Client: The target is the Hpt protein from Catenovulum: MSDVPVYDPNVLTSLIGDDQQSIQEYKSEFLKQCVPSLREIAAAFNKNDKTAVKEAAHYLKTSAKAVGALRCANRLQAIEDSALAEQRAELKQHITQLQTDIRDLKKEFR

The starting binder is an antibody Fv: VH: EVQLQESGPSLVKPSQTLSLTCSVTGDSLKNKLWSWIRKFPGNKLEYMGYITSAGDTYYHPSLKSRISITRDTSKNQYYLQLNSVTTEDTATYYCASDLGRVWGAGTTVTVSS VL: DIVLTQSPATLSVTPGDSVSLSCRASQSVSSFLHWYQQKSHESPRLLIKYAETRLSGIPSRFSGSGSGTDFTLSINSVETEDFGMYFCQQFFFFKITFGGGTKLEIK

The two are predicted to dock like this:
């Protein structure tokens, strides 16, 4: 089974080297963004607003890619695709799974 | 202590390629993110792009196909190449570490016939 | 692109005045914002990193505040050596832009 890794630490080190202060700040900032982004995605989903779901997911996906949160980024892409395709059951499953993916990322950041 | 020094021509003709060198001492190019930034007449700064410790590049979208940033880690130098220049590219060009933590002295480049 | 709008464009003051310089972002940049000073004939100098953290060697009369979209650089009791250009820079996930600058000049 080829699965996307949770976290690739080489993404941040390829951007800023081994500056541990900056690395920890970016990790912390990404995790802080996850809370309001999850709320925004869930609220847009509950309103059946596919454009708002796609836009909120895209915003967090850009940040996820920058910090090397690869599984989160892939999940957010699936959220965008499911929203645009109006596949609500699939979309709901991806939103729920995103919470688990963020939890797994938090463990990897330790 | 990181020190950066820009070098290259002070005058370039329109349509030519601007090529600048940044010589770095006090740290290795493999340890940090290294930037090119320019200041236009009228005191406007533009972030042009960077090269990472791993050698990957980022370019500001406004410069997209005209800009190239490269490096030579054995010389501890990195380079700016800006193609197809116009008079609007007249500026003071700076190299900098870590997005702007330490700056070079800058080199003024005039694009004129 | 995230646009940074600095205001005022020019601020004329007498030494000893206290001033505030504004930087407003078109969307949230969290705390990923730096403040720079550039005096005549000098390279820019980093004053404040991550919106609020003063660099070593920067006088305590300089302070930064803000998060998200609204940022302020404050100078308590401006000294004659403080006149020059001040720039904000955002680096939210490495899509870096500068504000247009504020010129601090003697009245």
């Amino acid at each position: 089974m080829s699965d996307v890794p949770v976290y690739d630490p080489n993404v941040l080190t390829s951007l800023i080297g081994d500056d541990q202060q900056s690395i920890q700040e970016y990790k912390s900032e990404f995790l802080k963004q996850c809370v309001p982004s999850l709320r925004e995605i869930a609220a847009a989903f509950n309103k059946n607003d596919k454009t708002a779901v796609k836009e909120a997911a895209h915003y967090l996906k850009t940040s996820a890619k920058a910090v090397g949160a690869l599984r989160c980024a892939n999940r957010l892409q699936a959220i965008e695709d499911s929203a645009l395709a109006e596949q609500r059951a699939e979309l709901k499953q991806h939103i729920t799974q995103l919470q688990t993916d963020i939890r797994d990322l938090k463990k990897e950041f330790r | 202590e990181v020190q950066l020094q820009e070098s290259g021509p002070s005058l370039v003709k329109p349509s030519q390629t601007l090529s600048l060198t940044c010589s770095v001492t006090g740290d290795s190019l493999k340890n940090k993110l290294w930037s090119w930034i320019r200041k236009f007449p009228g005191n406007k700064l533009e972030y042009m792009g960077y090269i990472t410790s791993a050698g990957d590049t980022y370019y500001h979208p406004s410069l997209k196909s005209r800009i190239s940033i490269t490096r030579d880690t054995s010389k501890n130098q990195y380079y700016l190449q800006l193609n197809s220049v116009t008079t609007e590219d007249t500026a003071t060009y700076y190299c900098a570490s870590d997005l702007g933590r330490v700056w070079g002295a800058g080199t003024t480049v005039t694009v004129s016939s | 692109d995230i646009v940074l709008t600095q205001s005022p464009a020019t601020l004329s003051v007498t030494p000893g005045d206290s001033v505030s310089l504004s930087c407003r972002a078109s969307q949230s940049v969290s705390s990923f914002l730096h403040w720079y000073q550039q005096k005549s004939h000098e390279s820019p100098r980093l004053l404040i990193k991550y919106a609020e953290t003063r660099l070593s060697g920067i006088p305590s009369r300089f302070s930064g505040s803000g998060s998200g979209t609204d940022f302020t650089l404050s100078i308590n009791s401006v000294e004659t050596e403080d006149f020059g250009m001040y720039f904000c820079q955002q680096f939210f996930f490495f899509k870096i832009t500068f504000g247009g600058g504020t010129k601090l000049e003697i009245k």

Consultant: Every structure and every change in binding discussed here is a computer prediction, with no laboratory measurement behind it.

Client: Numbering each chain sequentially, with H: and L: for the binder's heavy and light chains and no prefix for the target, the first swap is L:Phe32 to Asn in CDR-L1. The starting design has no reliable pose, so the Phe has no known partner. True or false: this swap is predicted to favor binding.

Consultant: True, and this mutant becomes the incumbent. The binder now settles into a pose, with L:Asn32 just brushing the target's Glu29. A small polar side chain may suit that acidic neighbor better than an aromatic ring, though so faint a contact explains little.

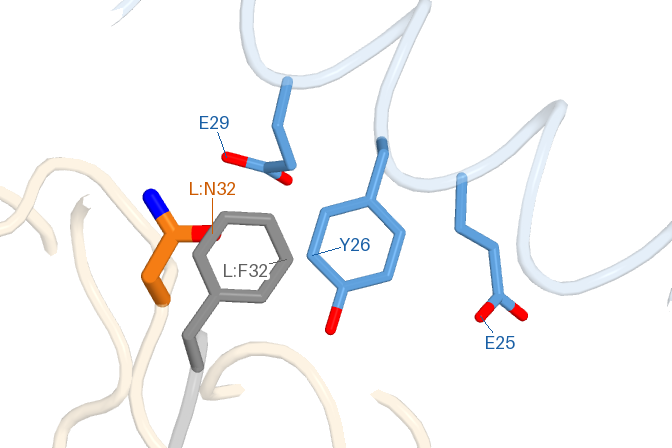
L:Phe32 to Asn near target Glu25, Tyr26 and Glu29, with the old side chain gray, the new one orange and target residues blue. In every panel, a dashed line is a polar contact in that particular model; the description keeps to bonds found in a majority of the models.

Client: In CDR-L3, L:Phe92 rests against Gln33 and Tyr59. Is the L:Phe92 to His mutant expected to bind better than the incumbent?

Consultant: No, it is predicted to be a poorer binder, and no dependable pose remains. His keeps a ring but is more polar, so lying against Tyr59 may call for a greasier side chain.

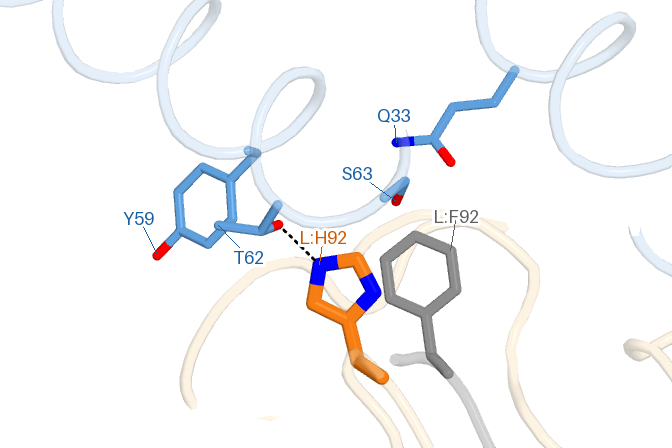
L:Phe92 to His, with target Gln33, Tyr59, Thr62 and Ser63.

Client: Take H:Asn31 to His together with H:Ala54 to Ser. The Asn grazes Ile16, Gly17 and Asp18, while the Ala sits against Ser14 and hydrogen-bonds to it, backbone to backbone. How is binding affected?

Consultant: Very negatively, by the prediction. The mutant has no trustworthy pose. Both swaps add bulk near the end of a target helix and the loop that follows, which might upset a close fit, but neither can be blamed individually.

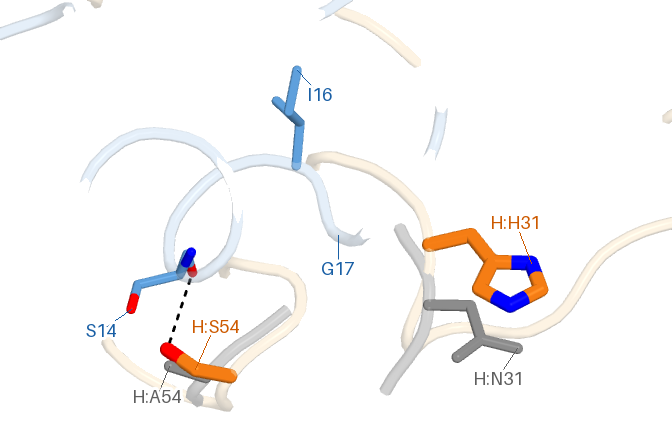
H:Asn31 to His and H:Ala54 to Ser, with target Ser14, Ile16 and Gly17.

Client: L:Ser31 makes only glancing contact with Glu29. What does L:Ser31 to Lys do to affinity?

Consultant: It lowers the predicted affinity sharply, and the pose becomes uncertain. A salt bridge to Glu29 looks plausible on paper, but the target's own Lys32 is nearby, and a long positive side chain may be repelled or crowded there.

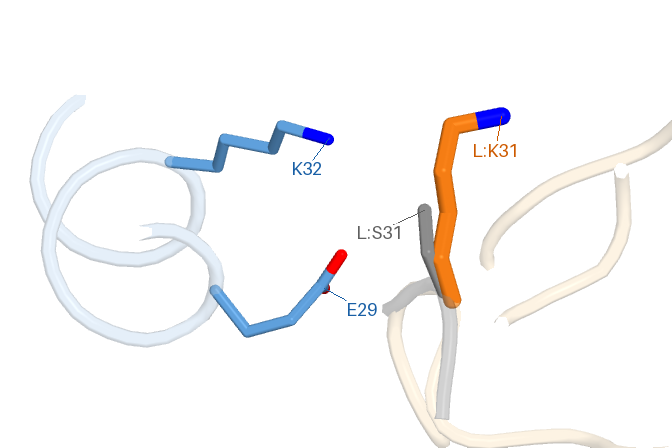
L:Ser31 to Lys, with the mutant laid onto the earlier design's pose beside target Glu29 and Lys32.

Client: L:Phe94 nestles among Leu12, Leu15, Ile16 and Tyr26. Which direction does binding move with L:Phe94 to Leu?

Consultant: Steeply downward in the prediction, leaving no convincing pose. Leu is still hydrophobic, but it is smaller and lacks the flat ring. This largely nonpolar patch seems to need the full size and shape of Phe.

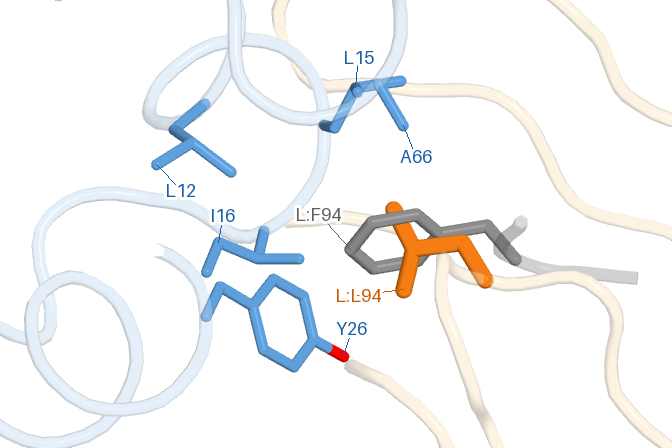
L:Phe94 to Leu, with target Leu12, Leu15, Ile16, Tyr26 and Ala66.

Client: In CDR-H2, H:Thr52 hydrogen-bonds to the backbone of Ser14 and leans on Leu15. True or false: H:Thr52 to Ser would favor binding.

Consultant: False; it is predicted to disfavor binding heavily, and the binder has no settled placement. Ser keeps the hydroxyl and drops only a methyl group. That methyl probably packs against Leu15 and helps aim the hydroxyl.

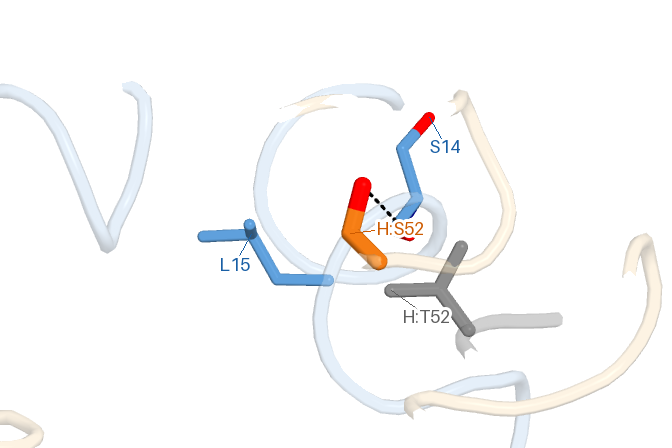
H:Thr52 to Ser, with target Ser14 and Leu15.

Client: Next door, H:Ser53 touches Ile16 and forms main-chain hydrogen bonds with Ser14 and Leu15. Does H:Ser53 to Val make a better binder?

Consultant: Yes, the prediction makes it the better binder, and it is the new incumbent. H:Val53 keeps those hydrogen bonds and packs against Leu15, Ile16 and Gly17. Since the bonds use the backbone, the side chain is presumably free to cover nonpolar surface. H:Leu33 loses Ile16, but farther off L:Gln27 meets Tyr59, L:Ser28 hydrogen-bonds to Gln33, and L:Ser30 to the backbone of Glu29.

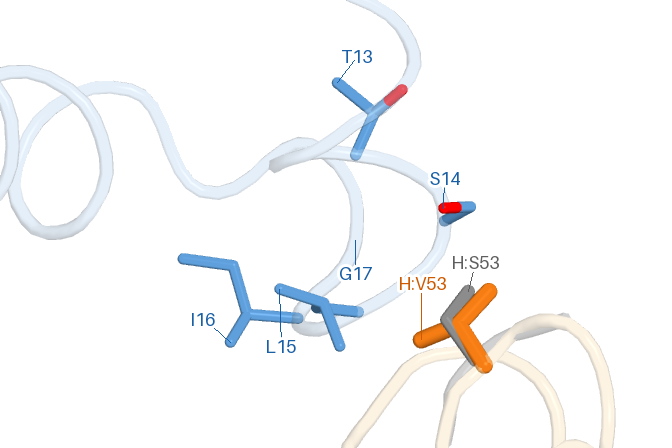
H:Ser53 to Val, with target Thr13, Ser14, Leu15, Ile16 and Gly17.

Client: Consider H:Ala54 to Ile with L:Phe94 to Ser. The Ala still lies against Ser14 with its backbone bond, and the Phe contacts Leu12, Leu15, Ile16, Tyr26 and now Ala66. How is binding affected?

Consultant: Negatively, and by a wide predicted margin. H:Ile54 keeps the Ala's contacts, whereas L:Ser94 leaves the hydrophobic patch and scarcely reaches Thr62. L:Gln27 and L:Ser28 also lose hold of Tyr59. Given the Leu result, losing the ring is the likelier cause, although the swaps are not separated here.

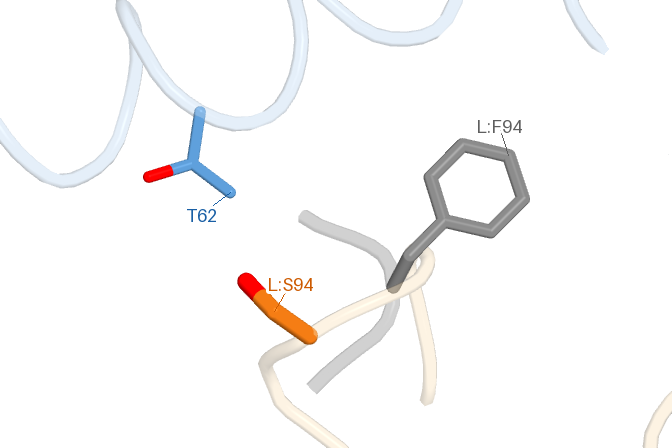
L:Phe94 to Ser, with the old binder laid onto the new pose beside target Thr62.

Client: H:Asp98 in CDR-H3 has no consistent target contact, while L:Ser30 hydrogen-bonds to Glu29 and touches Gln33. What do H:Asp98 to His and L:Ser30 to Tyr together do to affinity?

Consultant: They raise the predicted affinity, and both carry forward. H:His98 packs against Ile16 and Tyr26 and hydrogen-bonds to the latter. L:Tyr30 gives up the bonds to Glu29 and lies across Gln33 and Pro36, while L:Asn32 picks up a hydrogen bond to Glu29. Both rings appear to cover surface that the shorter residues could not reach, so either or both may be responsible.

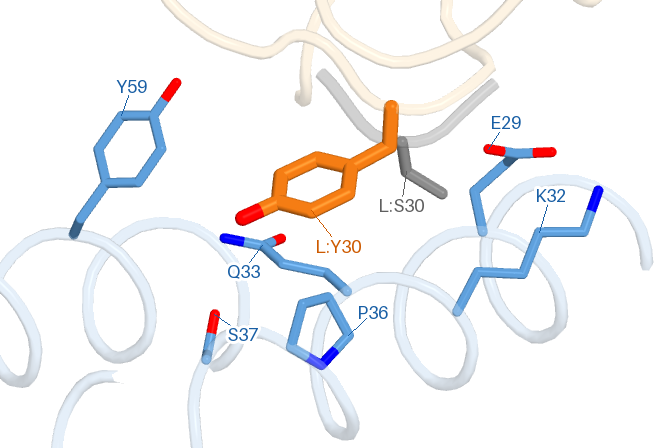
L:Ser30 to Tyr, with target Glu29, Lys32, Gln33, Pro36, Ser37 and Tyr59.

Client: With L:Tyr30 on Gln33 and Pro36, which direction does binding move with L:Tyr30 to Leu?

Consultant: Downward, as modelled. L:Leu30 keeps Gln33 but misses Pro36, and the bond from L:Asn32 to Glu29 disappears. Aromatic rings often stack well on proline, so the reach and flat face of Tyr probably matter more than hydrophobicity alone.

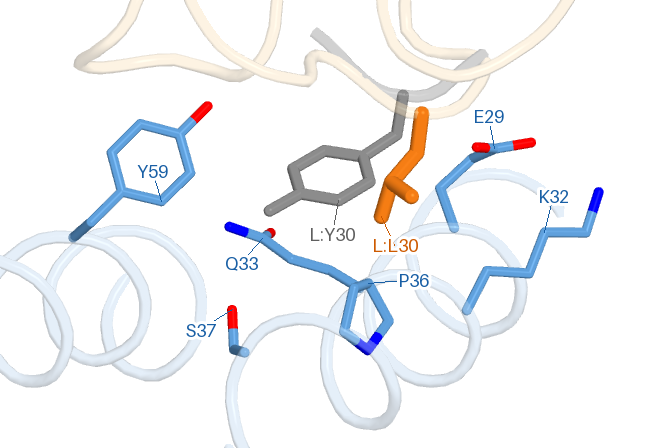
L:Tyr30 to Leu, with target Glu29, Lys32, Gln33, Pro36, Ser37 and Tyr59.

Client: L:Asn32 packs against Glu29 and hydrogen-bonds to it. True or false: L:Asn32 to Lys would favor binding.

Consultant: False; the computed effect is unfavorable. L:Lys32 touches Glu29 but forms neither a hydrogen bond nor a salt bridge, and L:Phe93 slips off Tyr26 and Glu29. Opposite charges need suitable geometry, and this position seems to prefer something shorter.

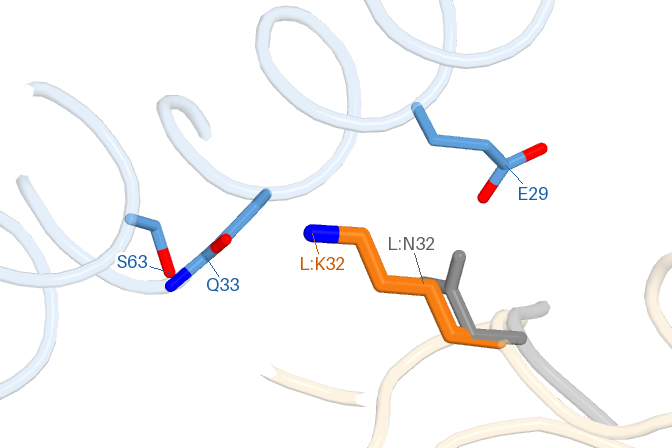
L:Asn32 to Lys, with target Glu29, Gln33 and Ser63.

Client: L:Tyr50 in CDR-L2 covers Glu25 and Glu29, and L:Phe93 contacts Tyr26, Glu29, Phe30, Ser63, Ala66 and Val67. Is the mutant with L:Tyr50 to Gly and L:Phe93 to Tyr a better binder?

Consultant: No, it is expected to be a far poorer one. L:Gly50 has no lasting contact. L:Tyr93 gains hydrogen bonds to Gln33 and the backbone of Phe30, but leaves Tyr26 and Glu29. Removing the ring at L:50 may be costly, or the added hydroxyl at L:93 may shift the loop; this pair cannot tell us which.

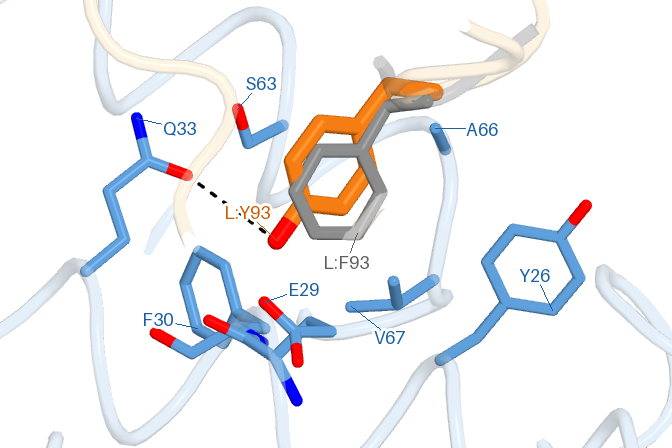
L:Phe93 to Tyr, with target Tyr26, Glu29, Phe30, Gln33, Ser63, Ala66 and Val67.

Client: In the incumbent, L:Asn32 still hydrogen-bonds to Glu29, and L:Phe92 rests on Gln33 and Tyr59. How is binding affected by L:Asn32 to Asp plus L:Phe92 to Leu?

Consultant: Positively, according to the prediction, so this mutant takes over as incumbent. L:Asp32 hydrogen-bonds to Gln33, despite sitting close to the like charge of Glu29. L:Leu92 keeps Tyr59 and releases Gln33. Elsewhere, H:Tyr50 meets Leu15 and L:Gln27 hydrogen-bonds to Tyr59, while L:Phe93 leaves Tyr26, Glu29 and Phe30. The smaller, still nonpolar Leu may make room for Asp to engage Gln33, but the credit belongs to the pair.

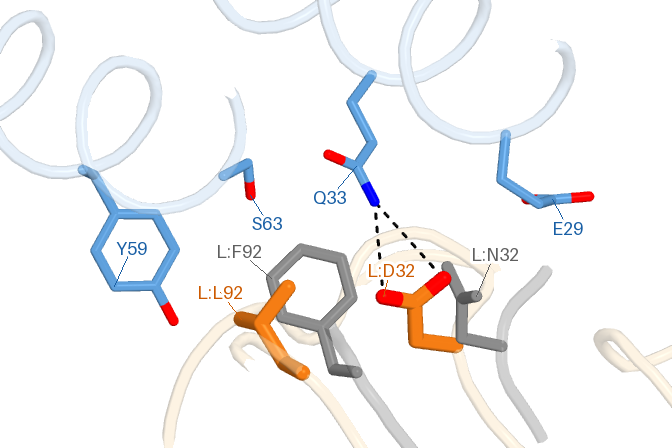
L:Asn32 to Asp and L:Phe92 to Leu, with target Glu29, Gln33, Tyr59 and Ser63.

Client: L:Phe94 now packs against Leu15, Ile16, Tyr26 and Ala66. What does L:Phe94 to Pro do to affinity?

Consultant: It greatly lowers the predicted affinity. L:Pro94 only skims Thr62. L:Phe93 shifts toward Leu15 and Tyr26, abandoning Tyr59 and Thr62. Like Leu and Ser, Pro apparently cannot fill the space that the ring occupies, and it may also constrain the loop.

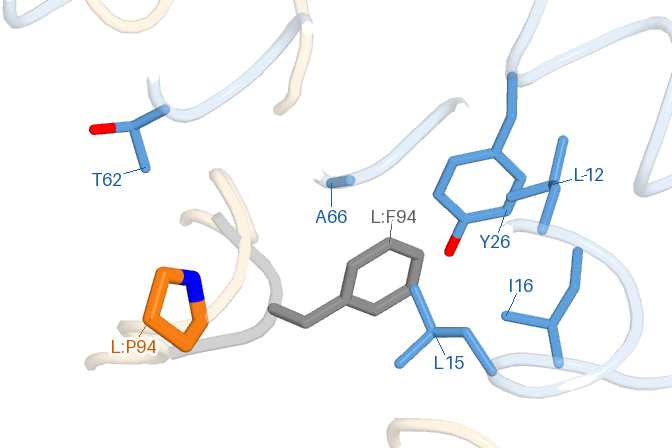
L:Phe94 to Pro, with target Leu12, Leu15, Ile16, Tyr26, Thr62 and Ala66.

Client: H:Tyr50 lies against Leu15, and L:Asp32 bonds to Gln33 while close to Glu29. Which direction does binding move with H:Tyr50 to Val and L:Asp32 to Asn?

Consultant: Far downward, as computed. H:Val50 makes no stable contact, and L:Asn32 loses Gln33 and hardly meets Glu29. L:Phe91 also leaves Tyr26. Relieving the charge repulsion evidently does not offset these losses, though we cannot say how much each swap costs.

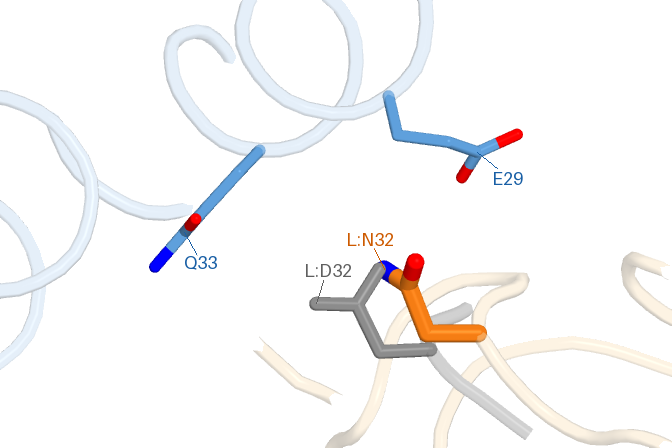
L:Asp32 to Asn, with target Glu29 and Gln33.

Client: Which design comes out best overall?

Consultant: The one carrying H:Ser53 to Val, H:Asp98 to His, L:Ser30 to Tyr, L:Phe32 to Asp and L:Phe92 to Leu. It has a confidently modelled interface and far better predicted binding than the start. Its sequence is: VH: EVQLQESGPSLVKPSQTLSLTCSVTGDSLKNKLWSWIRKFPGNKLEYMGYITVAGDTYYHPSLKSRISITRDTSKNQYYLQLNSVTTEDTATYYCASHLGRVWGAGTTVTVSS VL: DIVLTQSPATLSVTPGDSVSLSCRASQSVYSDLHWYQQKSHESPRLLIKYAETRLSGIPSRFSGSGSGTDFTLSINSVETEDFGMYFCQQFLFFKITFGGGTKLEIK

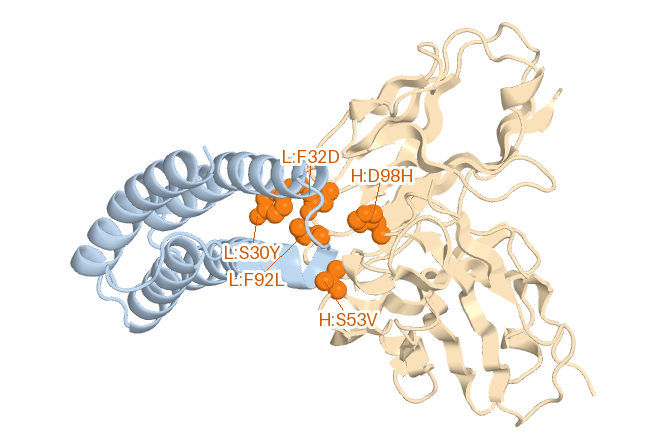
The whole final complex, with the target pale blue, the binder pale orange and the side chains that differ from the start as orange spheres.

Client: So what does this target want from a binder?

Consultant: The predictions favor nonpolar cover for Leu15, Ile16, Tyr26 and Ala66, above all from the ring of L:Phe94, helped by L:Phe91, H:Leu33 and H:Tyr50. Around Ser14 and Leu15, they favor backbone hydrogen bonds from H:Val53 and H:Ala54, with branched side chains at H:52 and H:53. H:His98 arrives in a favorable pair but has no steady contact in the final model, so its role is uncertain.

Along the neighboring helices, they favor an aromatic L:Tyr30, which ends up packing on Gln33, Pro36 and Tyr59 and hydrogen-bonding to Ser37. L:32 does best short and polar, and L:92 nonpolar. Tyr59 is further held by hydrogen bonds from L:Gln27 and L:Ser28 and by L:Phe93, which also covers Thr62 and Ser63. L:Tyr50 rests on Glu25 and Glu29, and the framework residue L:Lys49 forms a salt bridge with Glu25.

The predictions argue against shrinking L:Phe94, trimming H:Thr52 to Ser, trading L:Tyr30 for Leu or putting His at L:92, and, less certainly, against removing either Tyr50. They also disfavor Lys at L:31 or L:32, however inviting the target's Glu29 looks.